# An antibody Fv against a Bacillota response regulator

A helical phenylalanine, lying close to a second aromatic ring and an acidic loop residue, is the landmark of this site on a response regulator from a Bacillota bacterium. The binder is an antibody Fv. All structures and outcomes here come from computational models, and none has been checked by experiment.

Target sequence: MIRVLIADDYLPFRQVLKDFLETANPRLQVVVQASNGRDALNLLEKNPVDVALIDIRMPIMDGMELCRLIRKGWGQHIGIITYTGLNSPRLTAQALQTGADLHFVKPFELFALQSAVIKLGDSSKVAAVSVG

Starting heavy (VH) and light (VL) chains: VH: QVQLQQSDAELVKPGASVKISCKASGYTFEEYNMHWAKQKPEQGLEWIGYINLLSDSTKYNEKFKGKATLTADKSSSTAYMQLNSLTSEDSAVYFCKRFDRAHWGQGTTLTVSS VL: DIQMTQSPASLSVSVGETVTITCRASENIFSSIAWYQQKQGKSPQLLVYAASKLADGVPSRFSGSGSGTQYSLKINSLQSEDFGSYYCQHYLLTPLTFGGGTRLEIK

Backbone model:
């Protein structure tokens, strides 16, 4: 079971991601959703998550700051996929530099996102075992 | 090779129930959700719902809630759809399918006749 | 629920012609659409997914296109084995509704 967080302030797109991921693959479960980075961080402290899907642009705490804080608190135990509607090589580079494992620019193909979530979910579990 | 083998055609009376099976082979059964669809000869395809084969959780098209019940037996790699309180409107071909790879069973024809 | 309006409902065409079938979604489906071919008495077969990606083994005369709410399946240089029924289906949000279908017949 790969436990997923979605942090995105646009509820219709969060519903699309949750419904698709859970409809497409029985290993995937969206266990928490948040509309900003602060709420996402609070939920991560209370709920185990294997992969985080993070929209860069969010109110209160944006996705870059959330990504940085996840790496500070959970290291590599949480896989991070960021995404944005703005096609900017600088944003892509910044997301990866801040700690995202992958970055997507909208519109992106939902099966490609699913594959990325599964790959990171499997890698996060393997990395945790290897640390021991 | 992936195969989804459905049970044989059924001829049943109104008011009865039927349980259609879908036996999977050639892959790890629990790694894909199992979806079901209905096709009447002149009316095209309707999505019924799916079962998550790891958790047994289900999701239904609202039109089929109360009509269809999706279950599975993991030990036999077999998914089931039970249809209740049958009427002539339930006469159709029913398919199981895997999501994303579009592997379909061969179909099970259900005829409800008095 | 997202509705899929498929047109035309039927076509009579000759081998060698080019055919376009369309589906309109009632709201943006972000290219989360599949196209199926169904021969009489058989189960549907996947042709195209993600609006434009050809499934394995599907001839290159088939192509999909579109975005937003408008999508098309194109068959170039129709072959005799291409006659049958065609369906679109979105997979964005449950329920995963199908278009009404297109019957493609020999003229």
């Amino acid at each position: 079971m790969i436990r997923v967080l979605i942090a995105d302030d646009y509820l219709p797109f969060r519903q699309v991601l949750k419904d698709f991921l859970e409809t497409a693959n029985p290993r995937l479960q969206v266990v928490v959703q948040a509309s900003n980075g602060r709420d996402a961080l609070n939920l991560l402290e209370k709920n185990p998550v294997d992969v985080a899907l993070i929209d860069i642009r969010m109110p209160i705490m944006d996705g870059m700051e959330l990504c940085r804080l996840i790496r500070k608190g959970w290291g590599q135990h949480i896989g991070i996929i960021t995404y944005t509607g703005l096609n900017s090589p600088r944003l892509t580079a910044q997301a990866l530099q801040t700690g995202a494992d992958l970055h997507f620019v909208k519109p992106f193909e939902l099966f490609a996102l699913q594959s990325a979530v599964i790959k990171l979910g499997d890698s996060s579990k393997v990395a945790a075992v290897s640390v021991g | 090779q992936v195969q989804l083998q459905q049970s044989d055609a059924e001829l049943v009376k109104p008011g009865a129930s039927v349980k259609i099976s879908c036996k999977a082979s050639g892959y790890t059964f629990e790694e894909y959700n199992m979806h079901w669809a209905k096709q009447k000869p002149e009316q095209g395809l309707e999505w019924i719902g799916y079962i998550n084969l790891l958790s047994d959780s289900t999701k239904y098209n609202e039109k089929f809630k109360g009509k269809a019940t999706l279950t599975a037996d993991k030990s036999s790699s077999t998914a089931y759809m039970q249809l209740n309180s049958l009427t002539s409107e339930d006469s159709a071909v029913y398919f199981c399918k895997r999501f994303d790879r579009a592997h379909w069973g061969q179909g099970t024809t259900l005829t409800v006749s008095s | 629920d997202i509705q899929m309006t498929q047109s035309p409902a039927s076509l009579s065409v000759s081998v060698g012609e080019t055919v376009t079938i369309t589906c309109r979604a009632s709201e943006n489906i972000f290219s989360s659409i599949a196209w199926y071919q169904q021969k009489q008495g058989k189960s549907p077969q996947l042709l195209v997914y993600a609006a434009s990606k050809l499934a394995d083994g599907v001839p290159s005369r088939f192509s999909g296109s579109g975005s937003g709410t408008q999508y098309s399946l194109k068959i170039n240089s129709l072959q005799s084995e291409d006659f049958g029924s065609y369906y679109c289906q979105h997979y964005l949000l449950t329920p995963l509704t199908f278009g009404g279908g297109t019957r493609l017949e020999i003229k």

Numbering runs sequentially along each chain. Antibody residues are marked heavy or light, and all others belong to the target.

The landmark, Phe111, initially meets heavy Phe99, light Tyr49 and light Tyr91. Light CDR3 lies along the helix bearing Val16 and Asp19, while heavy CDR1 and CDR2 cover Thr23 and the loop at Pro26. Each step edits the running best and is compared with it.

1. Lysine in place of heavy Ser57, with serine in place of heavy Asp100, is expected to enhance affinity. Position 57, in CDR2, has no lasting contact before or after. In CDR3, Asp100 only grazes Phe111 whereas serine rests against it, plausibly because a neutral group suits an aromatic face better than a carboxylate. Heavy Phe99 loses Phe111, and light Lys53 no longer lies against Glu109. Neither edit can be credited alone, and both enter the running best.

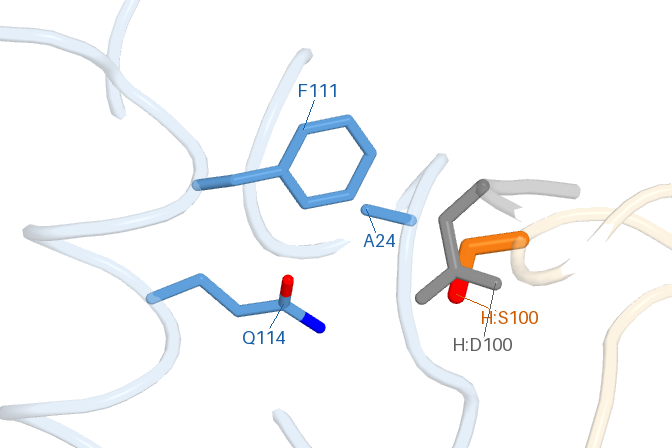
Serine in place of heavy Asp100 near Ala24, Phe111 and Gln114, with the old side chain gray, the new one orange and target residues blue. Only one of the repeated predictions is pictured each time, with dashes for its possible hydrogen bonds; only those that persist from model to model count as bonds in the text.

2. Tryptophan in place of heavy Tyr50 and glycine in place of heavy Ser100 are expected to reduce affinity. The indole keeps the contact with Thr23 and adds a hydrogen bond to it. Heavy Lys57 gains a salt bridge to Glu22, and the contacts lost in step 1 return. Glycine, however, scarcely reaches Phe111 and may loosen CDR3, a possible cost that outweighs these gains.

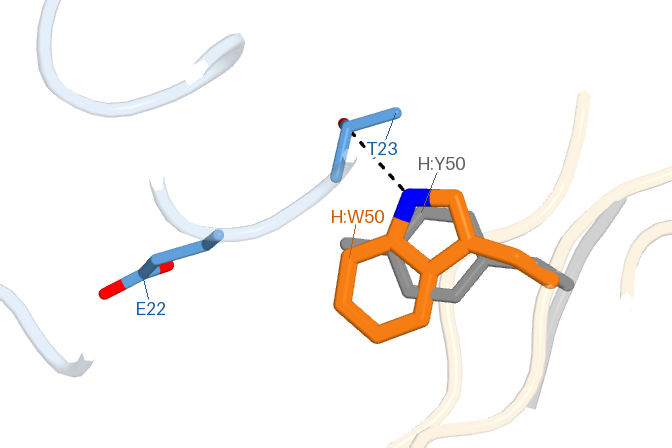
Tryptophan in place of heavy Tyr50, with target Glu22 and Thr23.

3. With tyrosine in place of both heavy Phe99 and light Leu93, expected affinity falls. Heavy Tyr99 still covers Thr23 and Ala24, while light Tyr93 keeps Val16 and Asp19 but loses Gln15. Light Phe30 gains Leu110, yet heavy Ser100 and light Tyr91 leave Phe111, and light Ala50 leaves Glu109. The larger side chains may shift the Fv away from that patch.

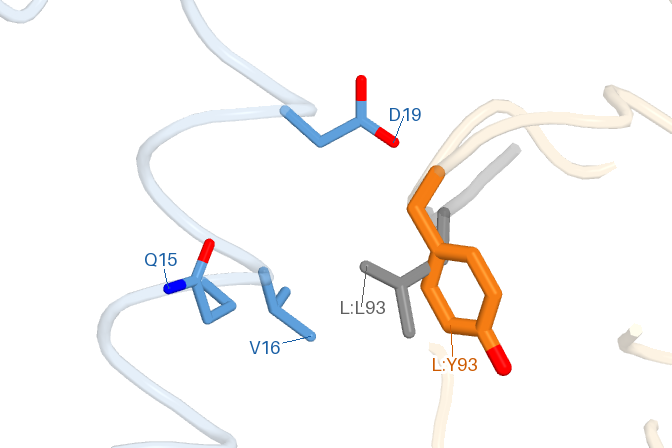
Tyrosine in place of light Leu93, with target Gln15, Val16 and Asp19.

4. Arginine in place of light Leu93 and asparagine in place of light Thr94 are together expected to reduce affinity. Arginine touches Asp19 without forming a salt bridge, and gives up Gln15 and Val16. Thr94 hydrogen-bonds to Asp19 through backbone and side chain, whereas asparagine holds no lasting contact. The salt bridge from heavy Lys59 also goes. Light Phe30 gains Leu110, probably poor compensation for the dismantled polar network.

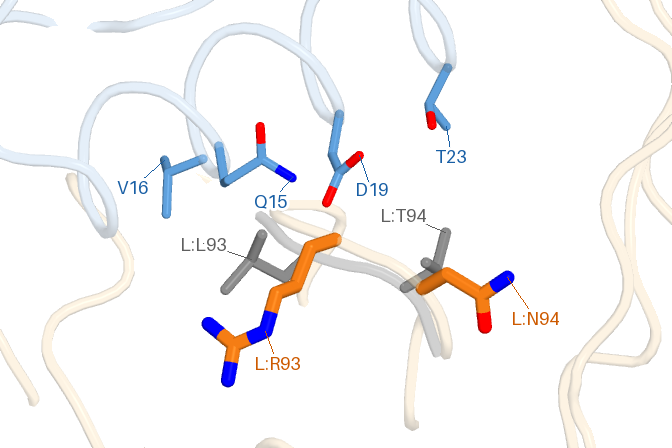
Arginine in place of light Leu93 and asparagine in place of light Thr94, with target Gln15, Val16, Asp19 and Thr23.

5. Isoleucine in place of light Leu93, paired with valine in place of light Leu96, is expected to reduce affinity sharply. Leu93 lies across Gln15, Val16 and Asp19, and Leu96 just brushes Thr23. The edited complex cannot be modelled reliably, so its contacts offer no explanation. Two β-branched residues might alter the shape of light CDR3.

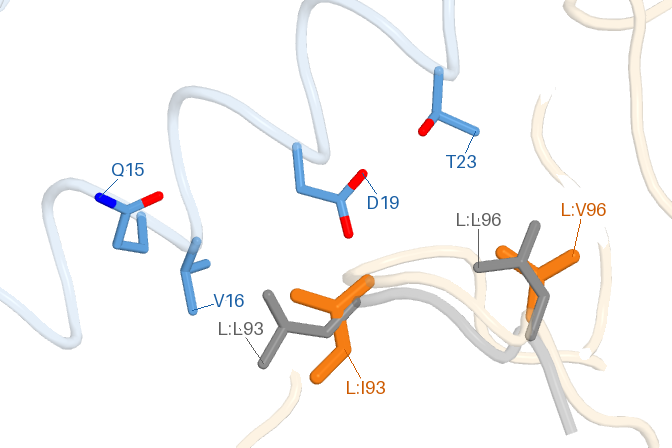
Isoleucine in place of light Leu93 and valine in place of light Leu96, with target Gln15, Val16, Asp19 and Thr23.

6. Lysine in place of heavy Ser55 and tyrosine in place of light Phe30 bring a large expected loss of affinity. Ser55 has no regular partner, and Phe30, in CDR1, only skims Pro107 and Phe108. The variant's placement on the target is uncertain, leaving open whether the new charge or the new hydroxyl is responsible.

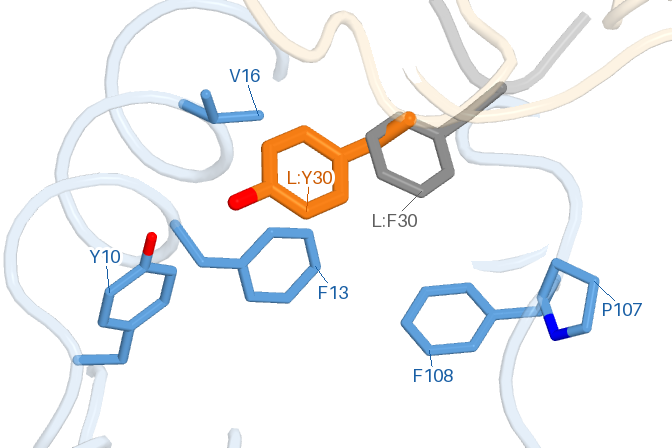
Tyrosine in place of light Phe30, with target Tyr10, Phe13, Val16, Pro107 and Phe108.

7. Glutamine in place of heavy Asn52, with tryptophan in place of light Tyr91, is expected to reduce affinity greatly. Asn52 sits against Pro26, and Tyr91 against Phe20 and Phe111. Both replacements are larger and may crowd closely fitted positions, but no dependable model of the complex emerges to show this.

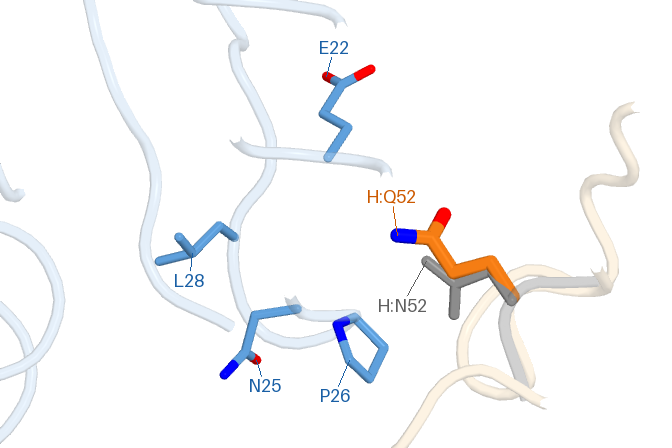
Glutamine in place of heavy Asn52, with target Glu22, Asn25, Pro26 and Leu28.

8. Threonine in place of heavy Ser55 is expected to leave affinity about the same. Serine has no stable contact, while threonine, one methyl group larger, reaches Met1. This peripheral touch apparently adds little, and the edit is not kept.

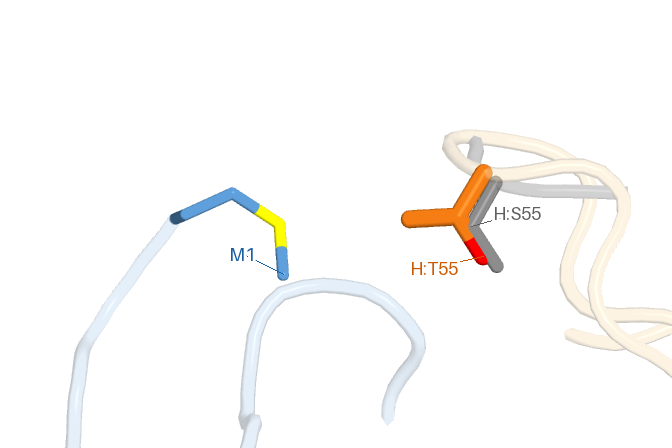
Threonine in place of heavy Ser55, with target Met1.

9. For arginine in place of heavy Tyr32 and asparagine in place of light Ser32, the expectation is much lower affinity. The original CDR1 residues make only glancing contact, with Pro26 and Leu110 respectively. Charged or bulkier polar groups may suit these nonpolar neighbours poorly, though the variant's model is too uncertain to tell.

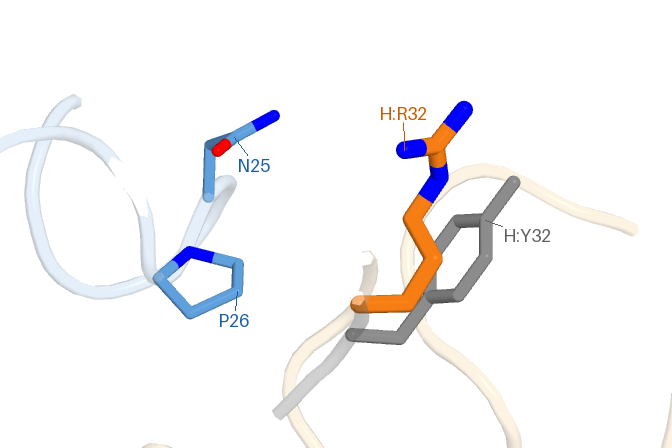
Arginine in place of heavy Tyr32, with target Asn25 and Pro26.

10. Methionine in place of light Phe30 and isoleucine in place of light Leu93 are expected to enhance affinity greatly. Where the rigid ring skims Pro107 and Phe108, flexible methionine settles against Phe13. Isoleucine gives up Gln15 but retains Val16 and Asp19, and light Thr94 nestles closer to Asp19. Better nonpolar fit is a likely reason. Since Ile93 also appears in step 5, that loss probably involves light Val96. Both edits join the running best.

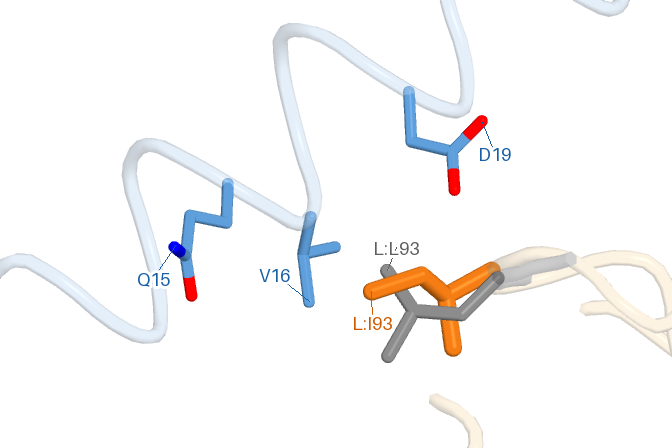
Isoleucine in place of light Leu93, with target Gln15, Val16 and Asp19.

11. Isoleucine in place of heavy Tyr32, with histidine in place of heavy Lys57, is expected to reduce affinity steeply. Position 32 grazes Pro26 either way, histidine loses lysine's faint contact with Gln29, and light Thr94 fits less closely against Asp19. These small shifts do not explain the size of the loss. As in step 9, Tyr32 is removed, hinting that its ring supports the loop.

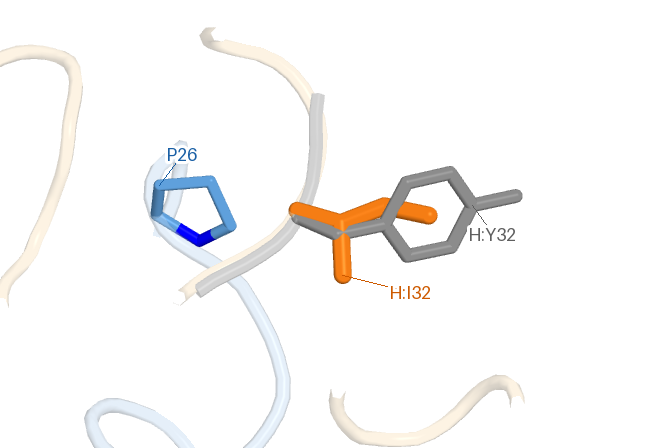
Isoleucine in place of heavy Tyr32, with target Pro26.

12. Tryptophan in place of heavy Phe99 and phenylalanine in place of light Leu92 lower the expected affinity. Phe99, by now back against Phe111, also covers Thr23 and Ala24; tryptophan loses Thr23, and heavy Ser100 leaves Phe111. Light Phe92 adds Leu110 to its Val16 contact, light Met30 reaches Pro107, and light Lys53 lies against Glu109. As in step 3, extra bulk may disturb the centre more than these outer contacts repay.

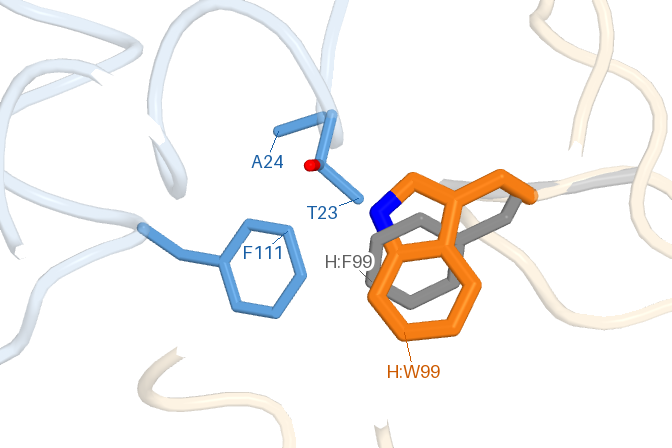
Tryptophan in place of heavy Phe99, with target Thr23, Ala24 and Phe111.

13. Threonine in place of heavy Glu30 is expected to enhance affinity. Both residues, in CDR1, hardly reach Pro26, so contacts do not account for the gain. Removing a negative charge may help near a helix carrying acidic residues, or threonine may steady the loop. The edit is carried into the running best.

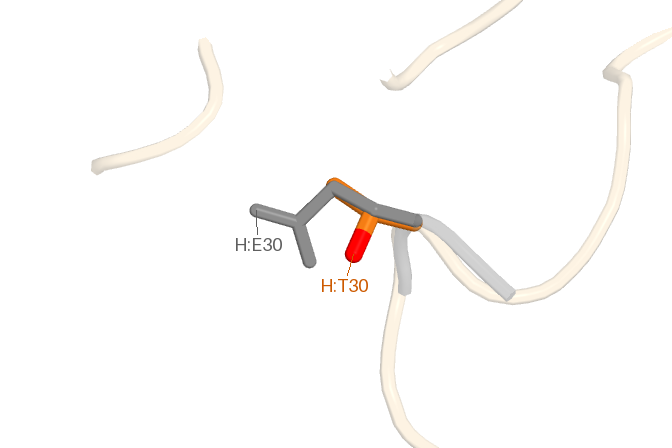
Threonine in place of heavy Glu30, with no target residue near enough to be drawn.

14. With isoleucine in place of heavy Leu54, little change in affinity is expected. Either isomer lies against Pro26 and Arg27, suggesting that this spot tolerates different branching. Heavy His35 gains a hydrogen bond to the Thr23 backbone without evident benefit, and leucine stays.

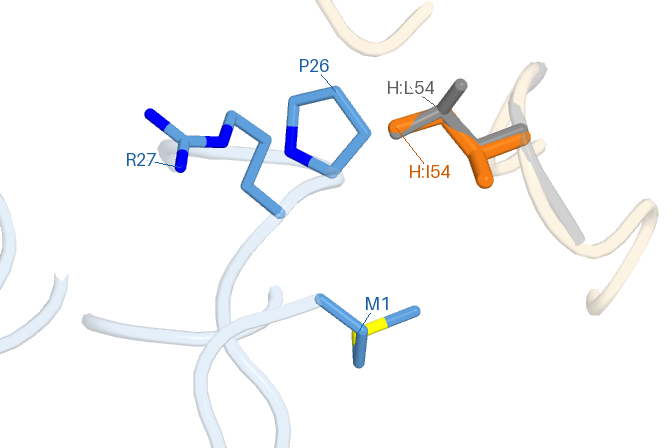
Isoleucine in place of heavy Leu54, with target Met1, Pro26 and Arg27.

15. Threonine in place of heavy Ser55, with glutamine in place of heavy Arg101, leaves expected affinity essentially unchanged. Threonine again reaches Met1, and position 101 in CDR3 has no lasting contact in either form. Given step 8, both edits are probably neutral. Neither is kept.

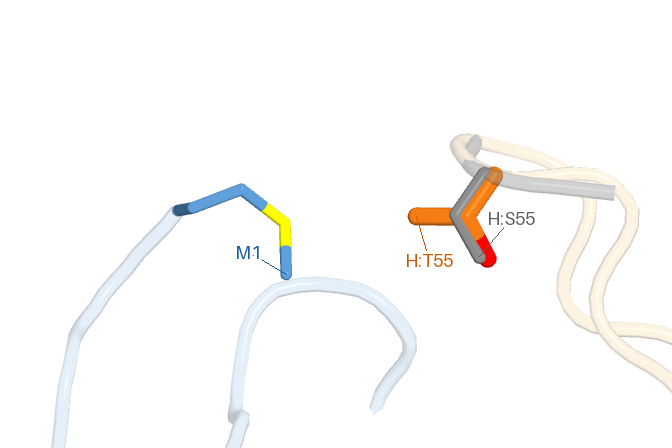
Threonine in place of heavy Ser55, with target Met1.

The overall best is the design from step 13, with heavy Thr30, Lys57 and Ser100 and light Met30 and Ile93. Its interface is modelled with confidence, and its predicted affinity is far above that of the starting design.

Final sequences: VH: QVQLQQSDAELVKPGASVKISCKASGYTFTEYNMHWAKQKPEQGLEWIGYINLLSDKTKYNEKFKGKATLTADKSSSTAYMQLNSLTSEDSAVYFCKRFSRAHWGQGTTLTVSS VL: DIQMTQSPASLSVSVGETVTITCRASENIMSSIAWYQQKQGKSPQLLVYAASKLADGVPSRFSGSGSGTQYSLKINSLQSEDFGSYYCQHYLITPLTFGGGTRLEIK

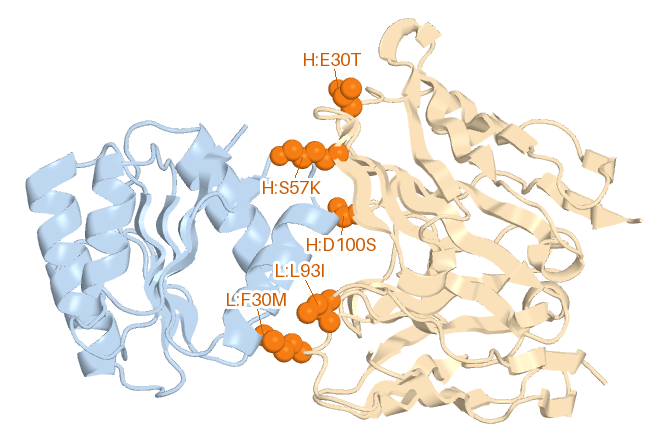
The final complex, with the target pale blue, the binder pale orange and side chains that differ from the start as orange spheres.

The predictions favor an aromatic core of moderate size: heavy Phe99 and light Tyr49 and Tyr91 around Phe111, with small, neutral heavy Ser100 alongside. Phe13 and Val16 suit aliphatic partners, namely light Met30, Leu92 and Ile93. Asp19 takes hydrogen bonds from light Thr94 and a salt bridge from heavy Lys59, while Glu109 pairs with light Lys53. From Glu22 to Arg27, heavy Asn33 and Asn52 bond to the target backbone, heavy Tyr50 covers Thr23, and leucine or isoleucine serves at heavy 54. Threonine is preferred to glutamate at heavy 30.

The models discourage larger residues at heavy 52 and 99 or light 91, aromatic or charged residues at light 93, and replacement of heavy Tyr32, light Thr94 or light Leu96. These cautions all rest on paired edits, so individual blame remains uncertain. An added contact at the rim is not by itself a reason to expect tighter binding.